# A minibinder against a SiaC family protein

The surface covered by this binder consisted mostly of loops, with a patch of aromatic and aliphatic side chains, a run of acidic residues and a few basic ones. It belonged to a SiaC family regulatory phosphoprotein domain-containing protein from Bacteroidota.

Target sequence, possibly a single domain of the protein: MENLYIKGTFKTPTLSFNFEKGELDISGRSLPEHSIEFYKEAMQWLDKYIENPKPETVVNVQLEYFNTSSSKVILDIFKKIELLHSKGNKVTVNWYYEEDDTDMQEQGETFAEIIKVPIKHIAVKEFDFVFV

Starting minibinder, 93 residues: SRAILRRAKEVVDELEEVAEEQKRTGRLDSARLRRLIAQLREVLSDPRLTHDRVRRALRRLYFKAIDVLENGKPDMSSEVEKAKALIEEAERQ

The predicted pose of the binder on its target:
Amino acid sequence: MENLYIKGTFKTPTLSFNFEKGELDISGRSLPEHSIEFYKEAMQWLDKYIENPKPETVVNVQLEYFNTSSSKVILDIFKKIELLHSKGNKVTVNWYYEEDDTDMQEQGETFAEIIKVPIKHIAVKEFDFVFV
Amino acid sequence: SRAILRRAKEVVDELEEVAEEQKRTGRLDSARLRRLIAQLREVLSDPRLTHDRVRRALRRLYFKAIDVLENGKPDMSSEVEKAKALIEEAERQ
Repeated sequence: MENLYIKGTFKTPTLSFNFEKGELDISGRSLPEHSIEFYKEAMQWLDKYIENPKPETVVNVQLEYFNTSSSKVILDIFKKIELLHSKGNKVTVNWYYEEDDTDMQEQGETFAEIIKVPIKHIAVKEFDFVFV
Repeated sequence: SRAILRRAKEVVDELEEVAEEQKRTGRLDSARLRRLIAQLREVLSDPRLTHDRVRRALRRLYFKAIDVLENGKPDMSSEVEKAKALIEEAERQ
């Protein structure tokens, strides 16, 4: 299975899904004009990954901002990861947020209430994102 | 430092005017919003902006304003109010 790599832009995150490592990384910021279309390839990749997953899957979310339409897609991604977890695969979601960013911290807590996936909440001093 | 905070306050006050006009009229002044987004980007890039909490609130407002300009619907009033409060707090220190 090939890795997925979508280079981020000012408005769209970097998506880096590594099959061999079972590592799924979403980083940057997410305000695409058409969130379903932007994330379509990632969702298709995940559907295929779920059919033959690694024993352990780690999802890293490092977003400094995301809009409401992106939030719905992120939830859908987490629901696919929840499916892996329900089948007995080991899964971890690492939710990164900048210290003092209470909005982003609360969003991670909200996702943790909705889905049955282990979510670690990781405070960082500052994300080190550049324009891509 | 005080100069960049005052500049930030001016930009946030103008963003507030855009948000209030949109709420009153139902129409977005897109040209003005686009110019204010560019001005807010300049503020965020200024190394004199050293207050982490202010910078984070302005960055959130900046992305929210872009989201409003390009995707419509969400209003930025809460982001404006938070940025104003934090700038005023920073000016008192």

All structures and binding effects described here were predicted by a model, and experiments might show something different.

The binder made most of its contacts through helix 3, which offered arginines toward one end, hydrophobic residues in the middle and acidic residues toward the other. Each round altered the best design so far, the incumbent, and was judged against it.

## The arginines facing the acidic residues

Round 1 combined R56H and R60D, and the variant scored far below the incumbent. Binder Arg56 had formed a salt bridge with target Glu98 and hydrogen bonds to the backbone of Glu99 and Lys125, while binder Arg60 had rested against target Tyr65 and paired with Asp103. Afterward the binder could not be placed reliably. Removing positive charge and adding a carboxylate beside an acidic surface probably explained this, although neither change was isolated.

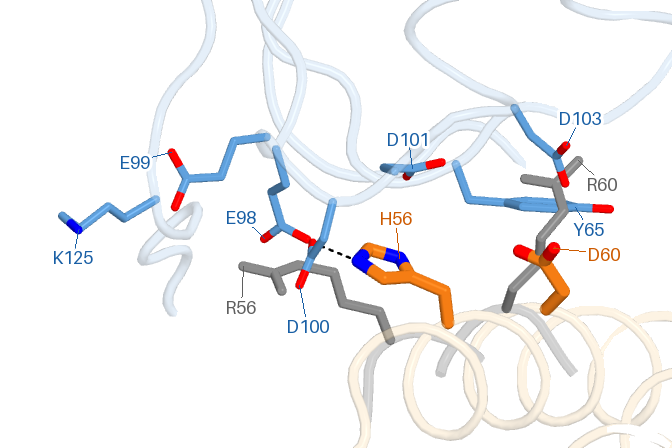
R56H and R60D, with old side chains in gray, new ones in orange and target residues, including Tyr65, Glu98 and Asp103, in blue. Only one of the repeated predictions is pictured each time, with dashes for its possible hydrogen bonds; some don't hold up in repeat predictions, and the text doesn't count them.

Round 2 tried R55H, and predicted binding was essentially unchanged, so the incumbent stayed. Binder Arg55 had formed a salt bridge with target Glu126, whereas histidine found no lasting partner. Neighbouring arginines rearranged, with binder Arg56 and Arg60 both reaching target Asp100, which may have offset the loss.

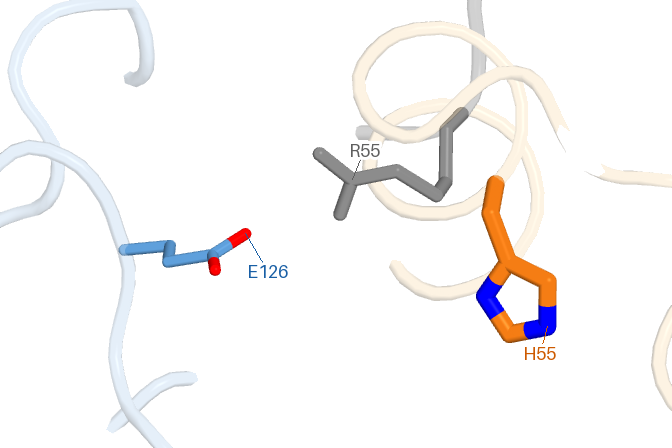
R55H beside target Glu126.

With R60V in round 3, predicted affinity decreased. Valine only grazed target Tyr65 and could not replace the salt bridge to Asp103. A short, neutral side chain seemed poorly suited to a position from which arginine had reached both an aromatic ring and a carboxylate.

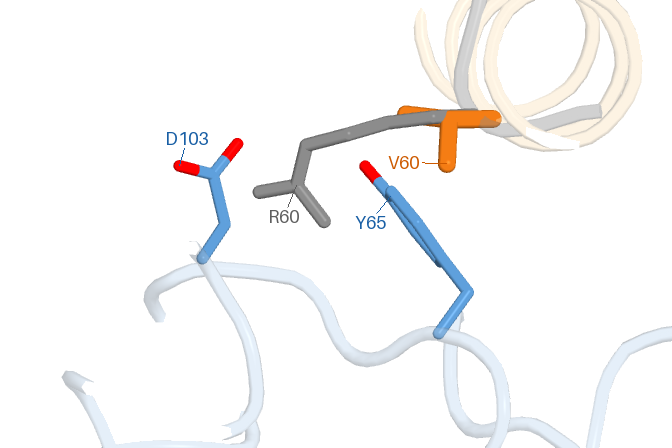
R60V with target Tyr65 and Asp103.

## The aromatic centre

Round 4 paired A3E with F63R and was far inferior by the score. Binder Ala3, in helix 1, had made no persistent contact, but binder Phe63 had nestled among target Phe10, Arg29, Glu64 and Tyr65. The variant had no dependable binding mode. The likelier cause was a charge placed in this partly hydrophobic site, close to the target's own Arg29, though a contribution from A3E could not be excluded.

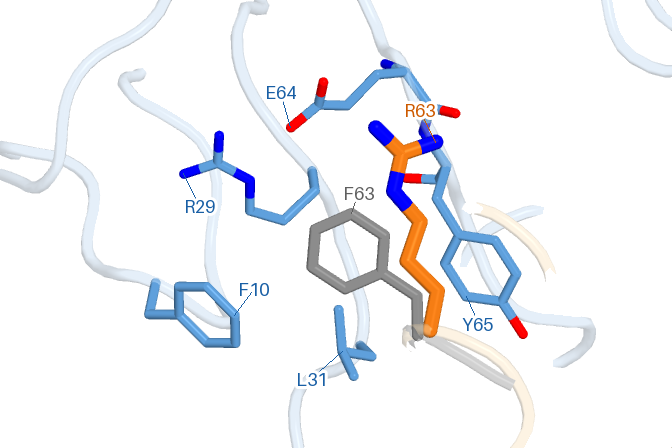
F63R, laid onto the earlier design's pose, among target Phe10, Arg29, Leu31, Glu64 and Tyr65.

In round 5, R59V and F63Y together reduced predicted binding. Binder Arg59 had formed salt bridges with target Glu64 and Glu98, and valine kept neither. Binder Tyr63 retained the phenylalanine's neighbours, adding target Leu31 and a hydrogen bond to Glu64. Nearby, binder Ile66 lost target Leu31, and binder Asp67 lost its hydrogen bond to target Tyr65. Either the missing arginine or crowding by the new hydroxyl could have been responsible.

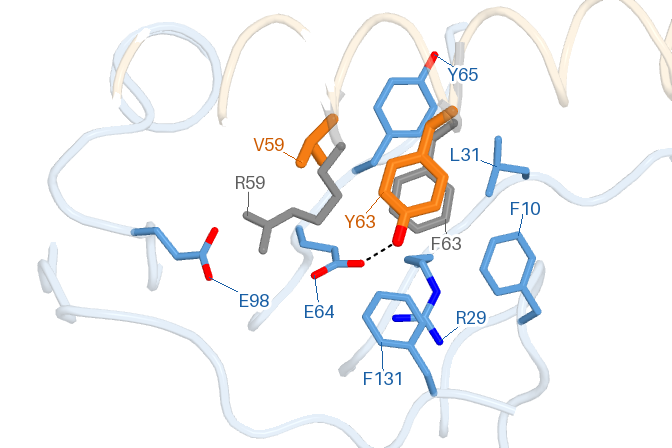
F63Y and R59V with target residues including Phe10, Leu31, Glu64, Tyr65 and Glu98.

Round 6 introduced R41F and Y62F, and the modelled interface deteriorated. In helix 2, binder Phe41 lay against target Phe131 as the arginine had. Binder Phe62 kept the tyrosine's contact with target Phe10, and both it and binder Phe63 gained Phe131. Binder Arg59 no longer packed against target Glu64, but the contacts otherwise offered little explanation.

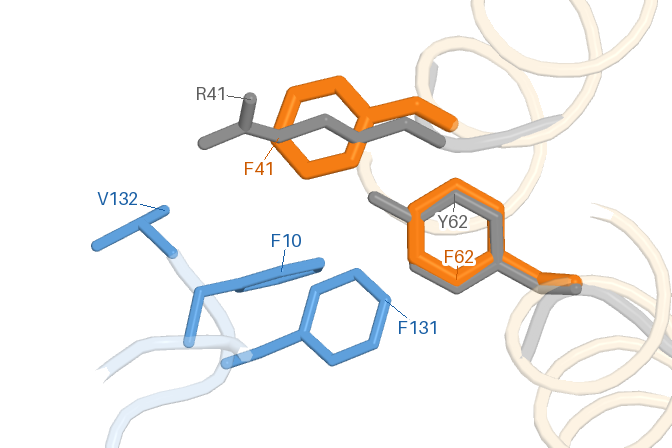
Y62F and R41F near target Phe10, Phe131 and Val132.

Round 7 made Y62F alone, and predicted affinity increased. Where binder Tyr62 had touched target Phe10, Phe62 touched both Phe10 and Phe131, and binder Phe63 gained target Leu31 and Phe131. Removing the hydroxyl probably allowed a snugger hydrophobic cluster with no polar group to bury. This variant became the incumbent. The comparison also pointed to R41F as the harmful change in round 6, showing how one substitution can mask the benefit of another.

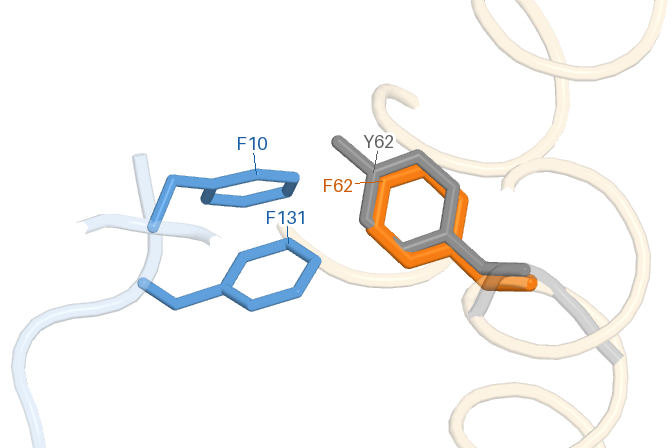
Y62F with target Phe10 and Phe131.

## Outside the contact surface

Round 8 brought Q22R and E91L, which scored above the incumbent and were both carried forward. Neither binder position, in helices 1 and 4 respectively, contacted the target steadily before or after. Elsewhere, binder Arg56 exchanged target Glu98 for Asp100 and Glu126, and binder Arg53 lost contact with Asp100. Both changes made the binder's net charge more positive, which might have suited the acidic surface, but no direct contact explained the gain and neither could be credited alone.

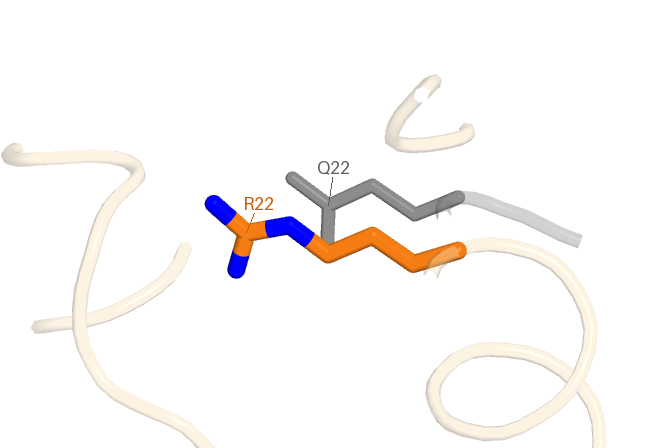
Q22R, with no target residue near enough to be drawn.

## The polar contacts around the centre

In round 9, R59T greatly reduced predicted binding. In the incumbent, binder Arg59 formed a salt bridge with target Glu64, donated a hydrogen bond to the backbone of Phe129 and lay against Phe131, despite the like charge of target Arg29 nearby. Threonine merely brushed target Tyr65, and the binder adopted a different pose. The long arginine had apparently helped to hold the orientation by linking separate target loops.

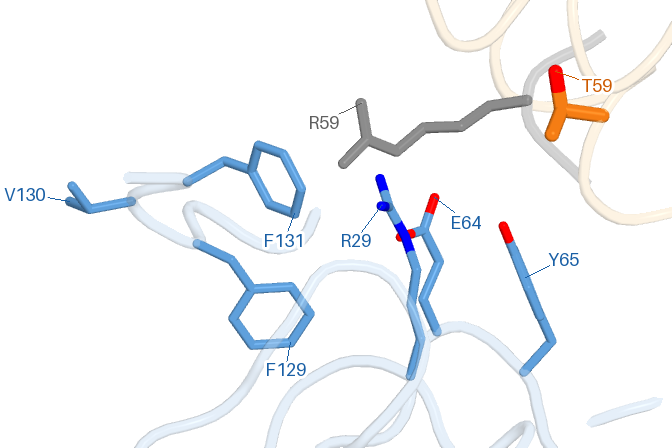
R59T with target residues including Arg29, Glu64, Tyr65, Phe129 and Phe131.

Round 10 combined D67M and K82R, and the result scored far below the incumbent. Binder Asp67 had hydrogen-bonded to target Tyr65 and Asn67 while touching Leu31, and binder Lys82, in helix 4, had paired with target Asp103. No trustworthy arrangement of the complex emerged. Because K82R preserved the charge while methionine could not reproduce the carboxylate's hydrogen bonds, D67M was the more plausible cause, though it was not tested alone.

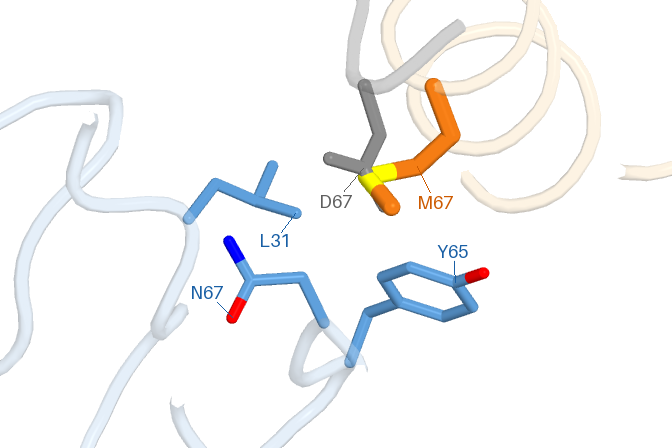
D67M beside target Leu31, Tyr65 and Asn67.

Round 11 tested R59A, and predicted affinity decreased sharply. Alanine had neither the charge nor the length to engage target Glu64, Phe129 and Phe131 as arginine had, and the binder's placement became uncertain. Since alanine favors helices, the similar result with threonine probably reflected the missing arginine more than a weakened helix.

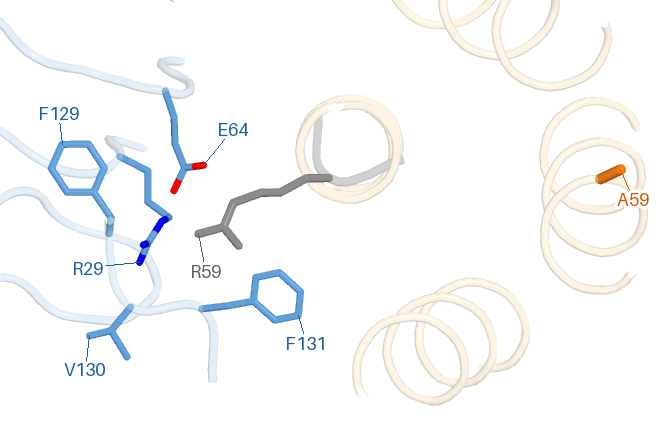
R59A, laid onto the earlier design's pose, with target Arg29, Glu64, Phe129, Val130 and Phe131.

With E70I in round 12, the modelled interface deteriorated severely. Binder Glu70 had formed a salt bridge with target Lys11 while lying near the like-charged Glu33. Isoleucine touched both residues but could not pair with the lysine, and binder Arg56 shifted from target Glu126 back to Glu98. The salt bridge seemed to be worth much more than added packing or relief from repulsion.

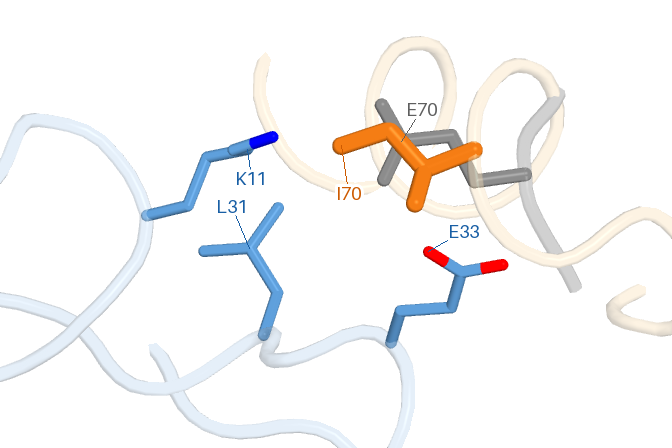
E70I with target Lys11, Leu31 and Glu33.

Round 13 made D67Y, which was far inferior by the score. The tyrosine touched target Asn67 and formed a hydrogen bond to Thr68, but gave up the aspartate's hydrogen bonds to target Tyr65 and Asn67. Together with the methionine variant, this suggested that the site preferred a compact hydrogen-bond acceptor to a larger, neutral side chain.

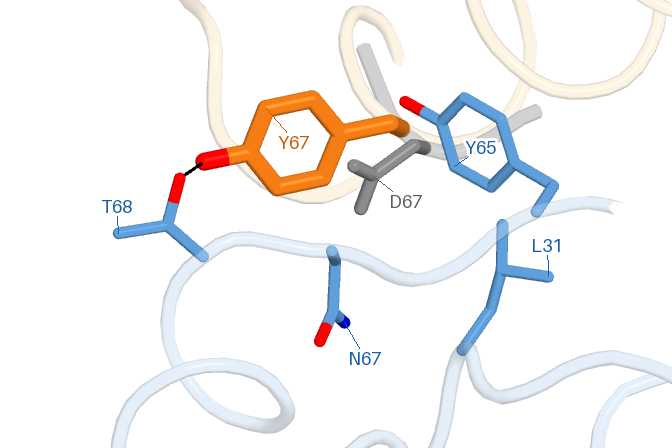
D67Y among target Leu31, Tyr65, Asn67 and Thr68.

## The acidic stretch and the interface rim

In round 14, E79S improved predicted binding and was carried forward. Binder Glu79, in helix 4, had sat close to target Asp103, whereas serine made no regular contact with the target. Elsewhere, binder Arg41 gained target Phe10, and binder Asp67 lost target Leu31. The benefit most likely came from removing repulsion between carboxylates. Unlike binder Glu70, this glutamate had offered no salt bridge to the target in compensation.

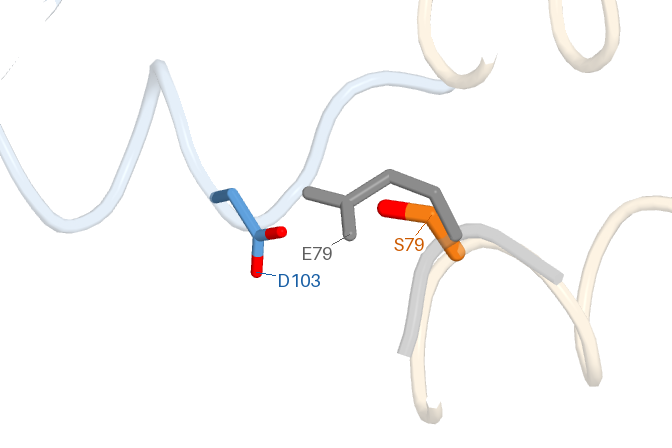
E79S beside target Asp103.

Round 15 tried R60K, which scored below the incumbent. By this stage binder Arg60 bridged target Glu98 and Asp100 and rested against Asp101. Lysine paired only with Asp101, while binder Lys82 gained a hydrogen bond to the backbone of target Asp100. Positive charge alone therefore seemed insufficient, perhaps because arginine's broad guanidinium group could engage several carboxylates at once.

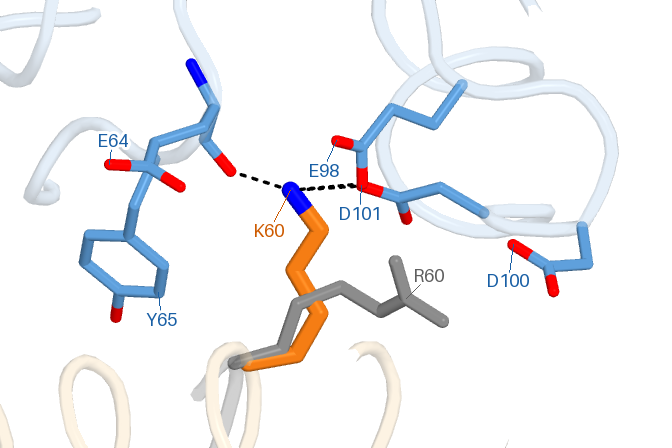
R60K with target Glu64, Tyr65, Glu98, Asp100 and Asp101.

Round 16 paired L44W with N71S, and predicted binding stayed about level, so neither was kept. Binder Leu44, in helix 2, had lain against target Phe131, and binder Asn71, in helix 3, had only skimmed target Asn67. Neither replacement held a contact. Binder Arg41 lost its hydrogen bond to target Val132 and binder Arg59 lost target Phe129 and Phe131, while binder Phe63 gained target Glu64. The contacts did not explain why these losses cost so little.

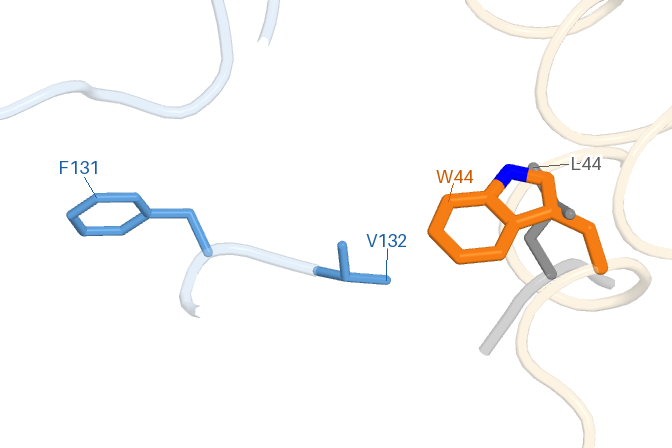
L44W near target Phe131 and Val132.

## The whole interface

The best design overall was the incumbent from round 14, carrying Q22R, Y62F, E79S and E91L. It scored far above the starting design, and its interface was predicted with confidence.

Final sequence: SRAILRRAKEVVDELEEVAEERKRTGRLDSARLRRLIAQLREVLSDPRLTHDRVRRALRRLFFKAIDVLENGKPDMSSSVEKAKALIEEALRQ

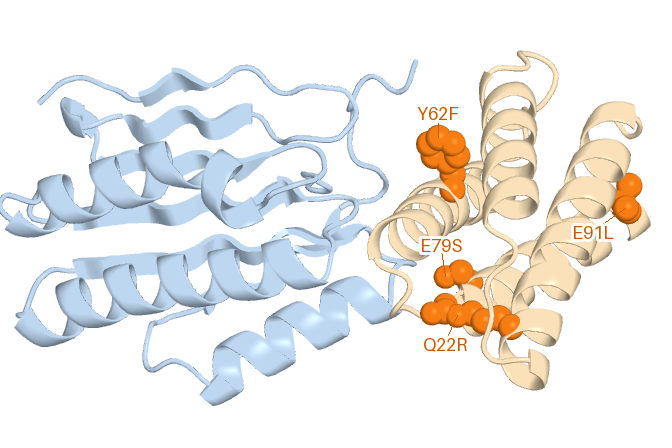
The whole final complex, with the target in pale blue, the binder in pale orange and side chains that differ from the start as orange spheres.

The predictions favored a hydrophobic centre on helix 3, with phenylalanines at binder positions 62 and 63 against target Phe10 and Phe131, and binder Ile66 against target Leu31. Around it they favored specific polar side chains on the binder: arginine at 59 for target Glu64 and the Phe129 backbone, arginine at 60 for target Glu98 and Asp100, aspartate at 67 for target Tyr65 and Asn67, and glutamate at 70 for target Lys11. Binder Arg56 and Lys82 supplied further salt bridges, although neither was varied alone, while positions 44, 55 and 71 tolerated the replacements tried.

On the binder, the predictions argued against shortening Arg59 or Arg60, putting bulky neutral residues at 67 or 70, introducing phenylalanine at 41 and, less certainly, placing a charge at 63. At position 79, facing the target's acidic stretch, they favored a small neutral side chain over a carboxylate.